Student: Which surface of the target, a DinI family protein, does this antibody Fv cover?

The target sequence is: MYVELVYDKRNTEGLRNAKGIIEAELTKRIHSIFPEAEIRVKPMQANAVNSDCNKAQKEKINATIQEMFEEADMWMCEGT

The starting design is: VH: QVQLKESGPGLVAPSQSLSITCTVSGFSLVSHDVNWVRQPPGKGLEWLGVIFFLGRILYQSTLKSRLSISKDNSKSQVFLKMNSLQTVDTARYYCARISDTGAIGYWGQGTTLTVSS VL: QIVLTQSPAIMSASLGERVTMTCTVSSSDEDSEYHWYQQKSGSSPKLWIYSTSNLASGVPARFSGSGSGTSYSLTISSMGAEDAATYYCHQDSSSTMTFGAGTKLEIK

Tutor: It covers a polar, charged stretch from D8 to E13, a loop from Q45 to N47, and a helical patch around Q66, F69 and E70. The heavy chain (HC) reaches all three, while the light chain (LC) meets K9, R10 and Q45. Binder residues carry HC or LC here, and residues without a prefix are the target's. Numbering runs sequentially along each chain. All structures and binding outcomes are computational estimates, and none has been measured.

Student: Call the best design so far the template. How does HC L58H compare with it?

Tutor: This mutant underperforms by a wide margin in silico. HC L58, in CDR-H2, has no stable contact with the target, and the histidine version cannot be placed reliably. The contacts do not explain the drop.

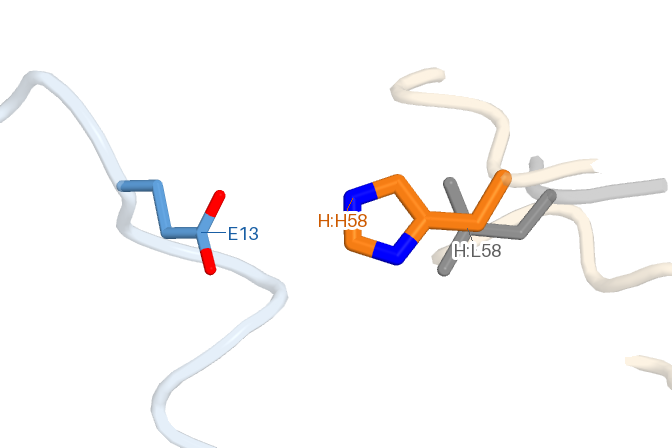
HC L58H is shown near target E13, with the old side chain gray, the new one orange and the target blue. Only one of the repeated predictions is pictured each time, with dashes for its possible hydrogen bonds; a bond that most other predictions lack is treated as absent in the text.

Student: What about HC V30L, in CDR-H1?

Tutor: In silico, it underperforms severely. HC V30 rests against Q66, F69 and E70 on the helix, whereas the mutant has no dependable binding geometry. Leucine is also hydrophobic, but it reaches farther and may not fit where the compact valine does.

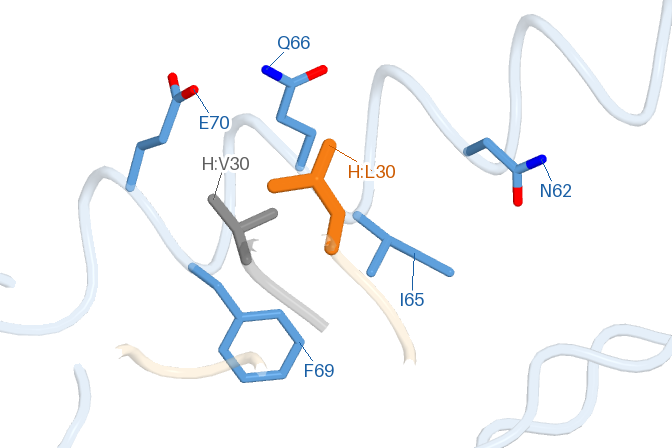
HC V30L is shown with target N62, I65, Q66, F69 and E70.

Student: How does HC S28V + HC R56Y fare?

Tutor: The pair greatly underperforms the template in silico. HC S28 only grazes Q66, but HC R56 forms a salt bridge with E13 that a neutral tyrosine cannot keep. That is a plausible cost, although the mutant's placement is uncertain and either substitution could be responsible.

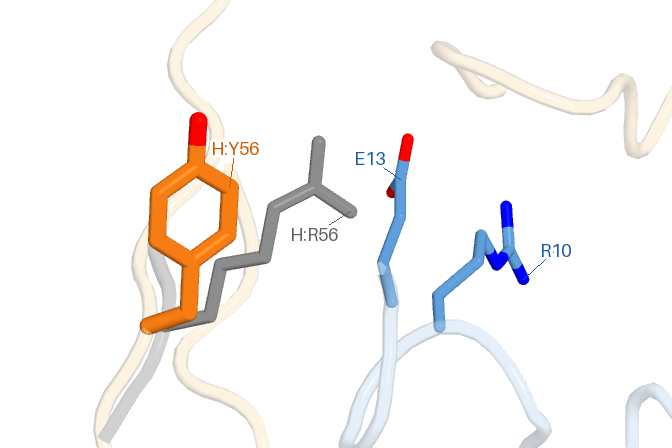
HC R56Y is laid onto the template's pose beside target R10 and E13.

Student: And LC S94T, in CDR-L3?

Tutor: It underperforms in silico. Threonine, like serine, just brushes R10 and Q45. Elsewhere, HC R56 gains a hydrogen bond to the R10 backbone, but backbone hydrogen bonds from HC S99 to N47 and from LC D31 to Q45 disappear. The added methyl may shift how the loops sit.

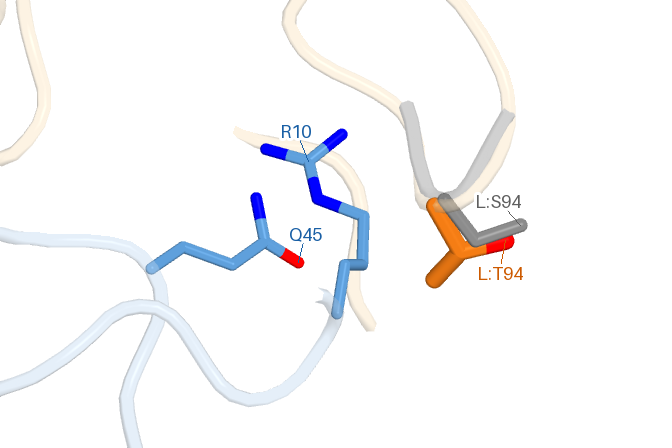
LC S94T appears with target R10 and Q45.

Student: What happens with HC G102S + LC S94Q?

Tutor: This mutant also underperforms in silico. HC G102 hardly reaches Q45 and A46, while the serine lies against Q45 and bonds to it backbone to backbone. LC Q94 only skims K9 and R10. HC R56 again bonds to the R10 backbone, but HC S99 and HC D100 lose their main-chain pairing with N47, perhaps a poor trade for CDR-H3.

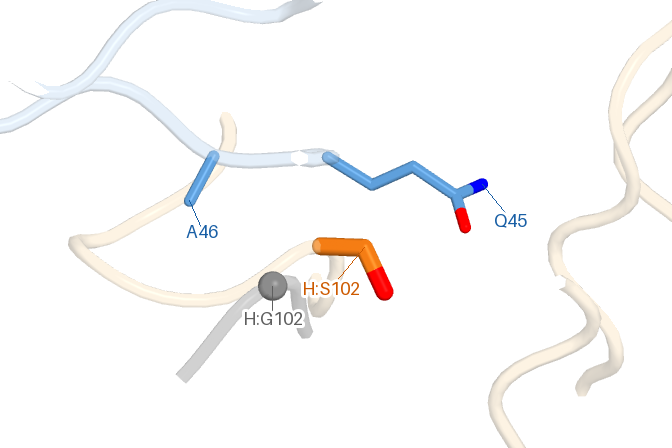
HC G102S is shown beside target Q45 and A46.

Student: What does HC D33H do?

Tutor: It underperforms sharply in silico. HC D33 sits near the like-charged D8, yet hydrogen-bonds to N11 and N47. Histidine removes the negative charge, but no convincing complex emerges. The short aspartate's fit between those asparagines may outweigh the repulsion.

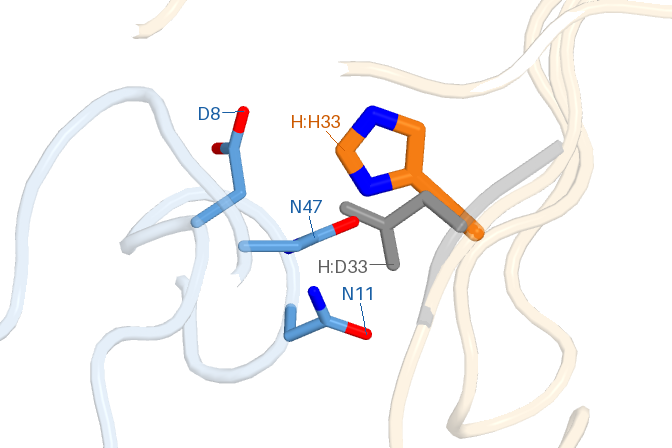
HC D33H is overlaid on the template's pose with target D8, N11 and N47.

Student: And HC D33E + HC G102F?

Tutor: In silico the combination underperforms badly, with no reliable placement. Glutamate keeps the charge but extends the group that bonds to N11 and N47, while phenylalanine adds a ring where glycine skirts Q45 and A46. Either could crowd the interface.

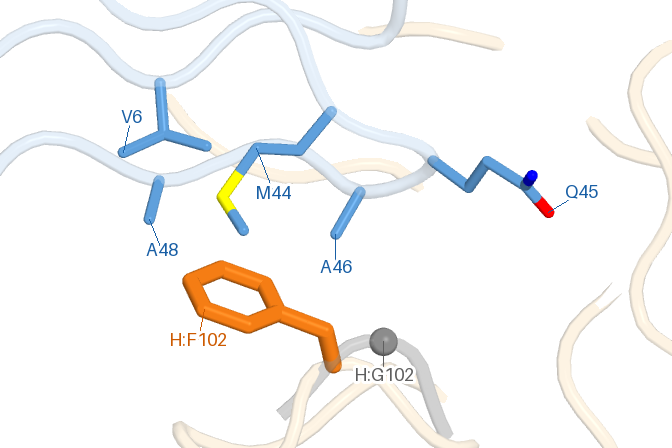
HC G102F appears among target V6, M44, Q45, A46 and A48.

Student: How about HC R56N + LC M97F?

Tutor: That mutant underperforms heavily in silico, and its position on the target is unresolved. Asparagine lacks the charge for the salt bridge from HC R56 to E13, and phenylalanine replaces a flexible methionine in faint contact with R10. Their effects cannot be separated.

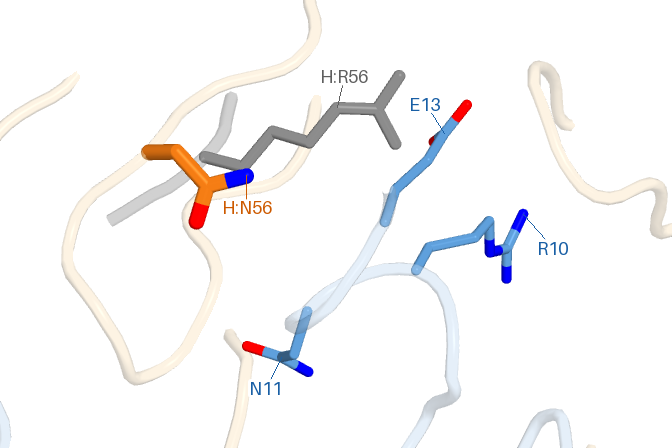
HC R56N is laid onto the template's pose near target R10, N11 and E13.

Student: What comes of LC D31Y, in CDR-L1?

Tutor: It underperforms the template in silico. The aspartate's salt bridge with K9 gives way to tyrosine packing against that lysine, while the backbone hydrogen bond to Q45 survives. This mutant alone cannot tell us whether the lost charge or the added bulk matters.

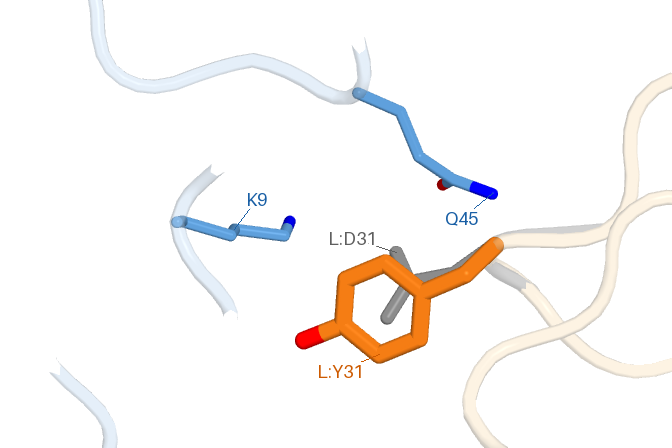
LC D31Y is shown with target K9 and Q45.

Student: And HC G102Y by itself?

Tutor: It underperforms by a large margin in silico. Glycine lies at the fringe of Q45 and A46, and tyrosine leaves no trustworthy pose. Together with the serine and phenylalanine mutants, this suggests that CDR-H3 needs glycine's small size or backbone freedom here.

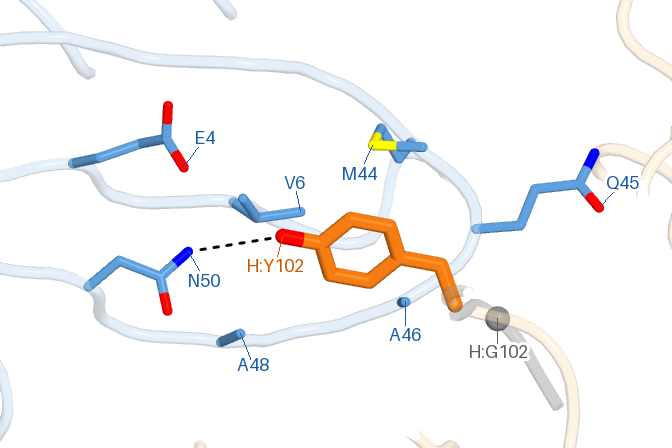
HC G102Y appears with target residues including M44, Q45, A46 and A48.

Student: How does LC D31P compare?

Tutor: It roughly matches the template in silico and is not carried forward. Proline gives up both the K9 salt bridge and the Q45 hydrogen bond, making no lasting contact. The salt bridge therefore looks dispensable, and the tyrosine's trouble more likely comes from its bulk.

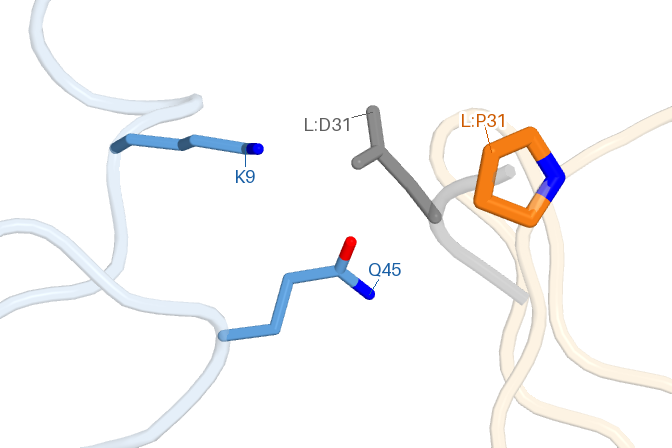
LC D31P is shown near target K9 and Q45.

Student: What about HC R97A + LC E33R?

Tutor: The pair underperforms drastically in silico and yields no credible pose. HC R97 has only marginal contact with N47, as does LC E33 with Q45, so lost contacts explain little. Removing one charge and reversing another might disturb the binder's own loops.

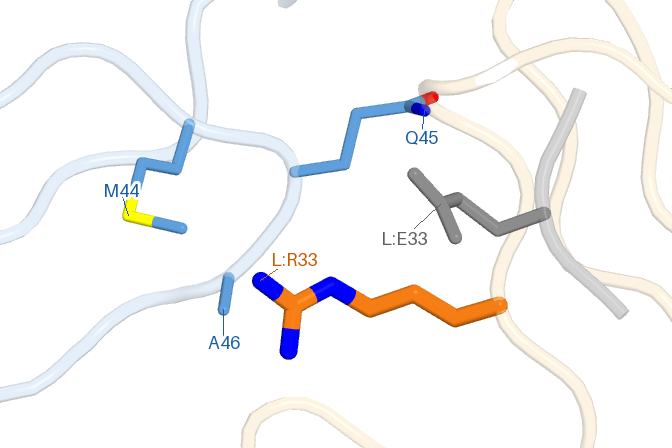
LC E33R appears beside target M44, Q45 and A46.

Student: And HC I98N + LC S94L?

Tutor: This mutant outperforms the starting design in silico and becomes the template. HC I98 leans on A46 and N47, whereas the asparagine has no persistent contact. LC L94 packs against R10, which serine scarcely reaches.

The surroundings rearrange too. HC F53 trades Y7 for N47, HC D100 meets A48, and HC R56 bonds to the R10 backbone, while N47 loses its packing with HC H32 and its backbone hydrogen bond with HC D33. Leucine may suit the hydrocarbon stem of R10 better than polar serine, threonine or glutamine, but neither substitution can take sole credit.

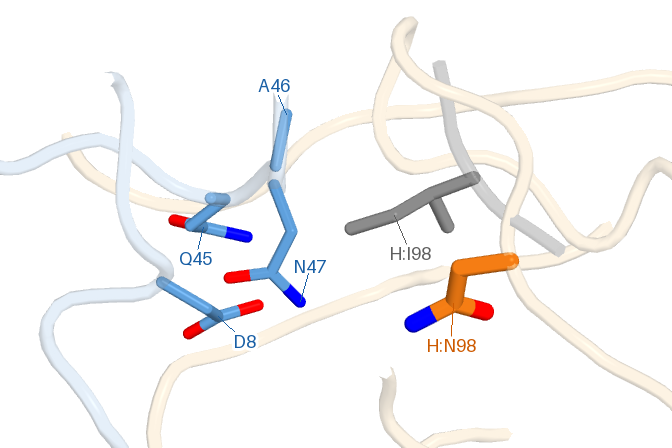
HC I98N is shown with target D8, Q45, A46 and N47.

Student: On that template, what does HC R56N + LC L94S do?

Tutor: In silico it underperforms steeply. HC N56 hydrogen-bonds to the backbone of R10 and N11, but lacks the arginine's packing and salt bridge with E13. LC S94 gives up packing on R10, although it and LC D31 gain backbone hydrogen bonds to Q45. The new bonds apparently do not make up for the longer side chains.

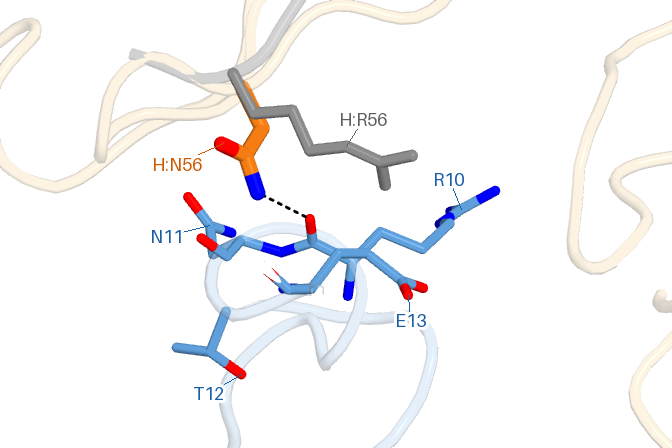
HC R56N appears with target R10, N11, T12 and E13.

Student: What happens with LC E33I?

Tutor: It outperforms by a wide margin in silico and joins the template. Glutamate makes only glancing contact with Q45, while isoleucine settles against it. LC D31 regains its backbone hydrogen bond to Q45, and LC L94 now reaches K9. Even polar residues offer carbon surfaces for packing, and isoleucine probably covers this one without the cost of burying a charge.

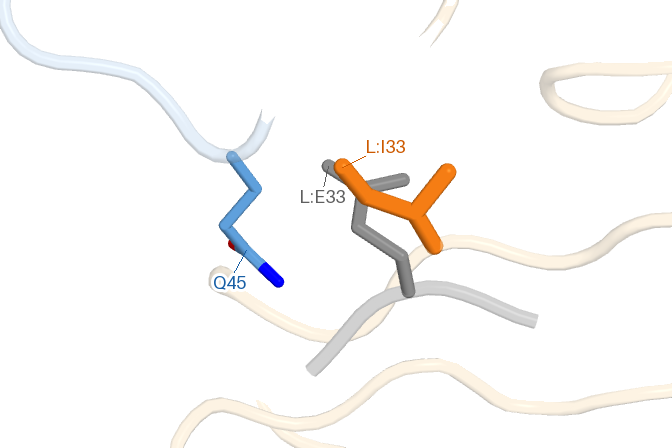
LC E33I is shown beside target Q45.

Student: And HC L58H in this background?

Tutor: Here it outperforms the template in silico and is kept. Leucine merely brushes R10, whereas histidine packs against R10 and E13 and hydrogen-bonds to E13. HC R56 loses its salt bridge, but now lies against N11 and T12 and bonds to the N11 backbone. The same substitution does far worse in the starting design, so the intervening changes may seat the binder where histidine can be useful.

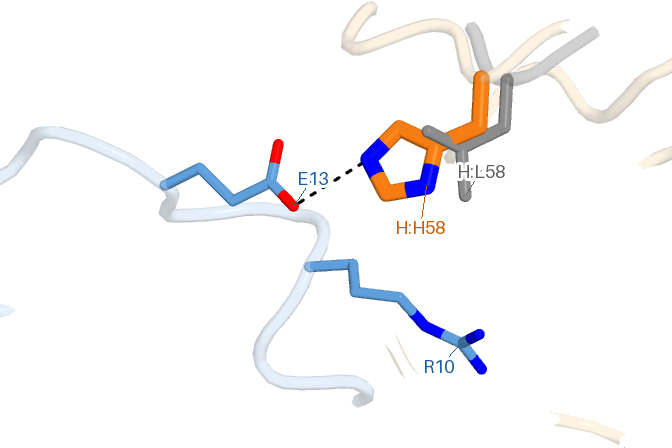
HC L58H appears with target R10 and E13.

Student: How does HC R56N + HC H58W fare?

Tutor: It underperforms strongly in silico. HC N56 bonds to E13 and the R10 backbone, but loses the arginine's packing on N11 and T12. Tryptophan still covers R10 and E13, without histidine's hydrogen bond, and LC D31 loses its bond to Q45. Reduced reach at one position and lost polar pairing at the other may both contribute.

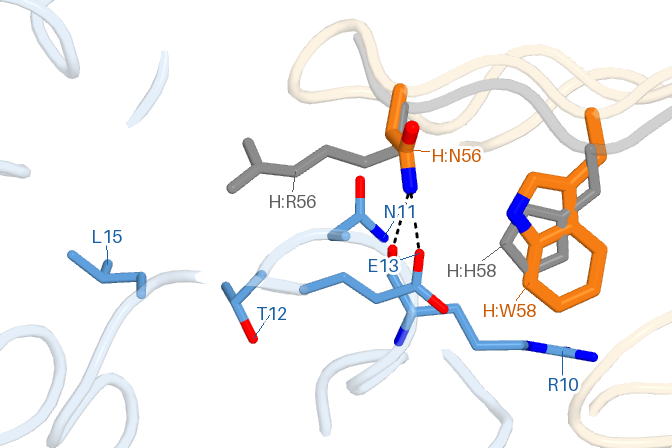
HC R56N + HC H58W is shown with target R10, N11, T12, E13 and L15.

Student: Which design is best overall?

Tutor: The one carrying HC L58H + HC I98N + LC E33I + LC S94L. It far outperforms the starting design in silico, and its interface is predicted with confidence.

Its sequence is: VH: QVQLKESGPGLVAPSQSLSITCTVSGFSLVSHDVNWVRQPPGKGLEWLGVIFFLGRIHYQSTLKSRLSISKDNSKSQVFLKMNSLQTVDTARYYCARNSDTGAIGYWGQGTTLTVSS VL: QIVLTQSPAIMSASLGERVTMTCTVSSSDEDSIYHWYQQKSGSSPKLWIYSTSNLASGVPARFSGSGSGTSYSLTISSMGAEDAATYYCHQDSLSTMTFGAGTKLEIK

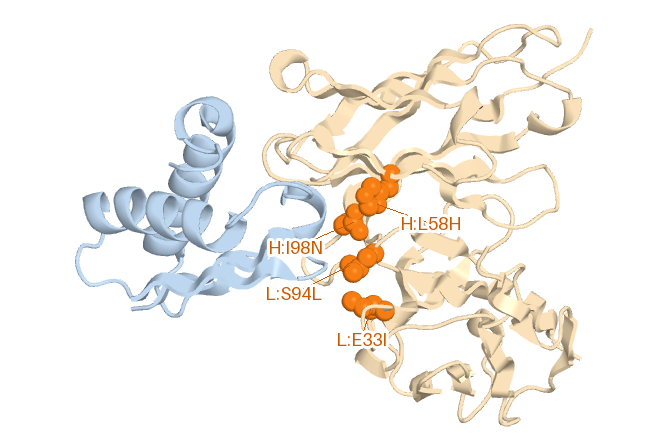
The whole final complex shows the target in pale blue, the binder in pale orange and the side chains that differ from the start as orange spheres.

Student: So what does this target want from a binder?

Tutor: The predictions favor a CDR-H2 that covers the stretch from D8 to E13. That means aromatic HC F52 and HC F53 and aliphatic HC L54 around N11, and a long HC R56 reaching the target backbone. Once the other substitutions are present, including the polar HC N98, they also favor a hydrogen-bonding histidine at HC 58 beside E13. In CDR-H1, they favor compact HC V30 on the helix and short HC D33 bonding to N47.

On the light chain, the preferred design keeps acidic LC D92 paired with R10 and puts aliphatic side chains at LC 33 and LC 94, against Q45 and K9. The salt bridge from LC D31 appears optional.

The predictions argue against enlarging HC V30, HC D33 or HC G102, and against tyrosine at LC 31. Every mutant replacing HC R56 also fares poorly, though each carries a second substitution. Overall, they favor snug packing along this target's polar side chains, with hydrogen bonds to N11, E13, Q45 and N47 in place.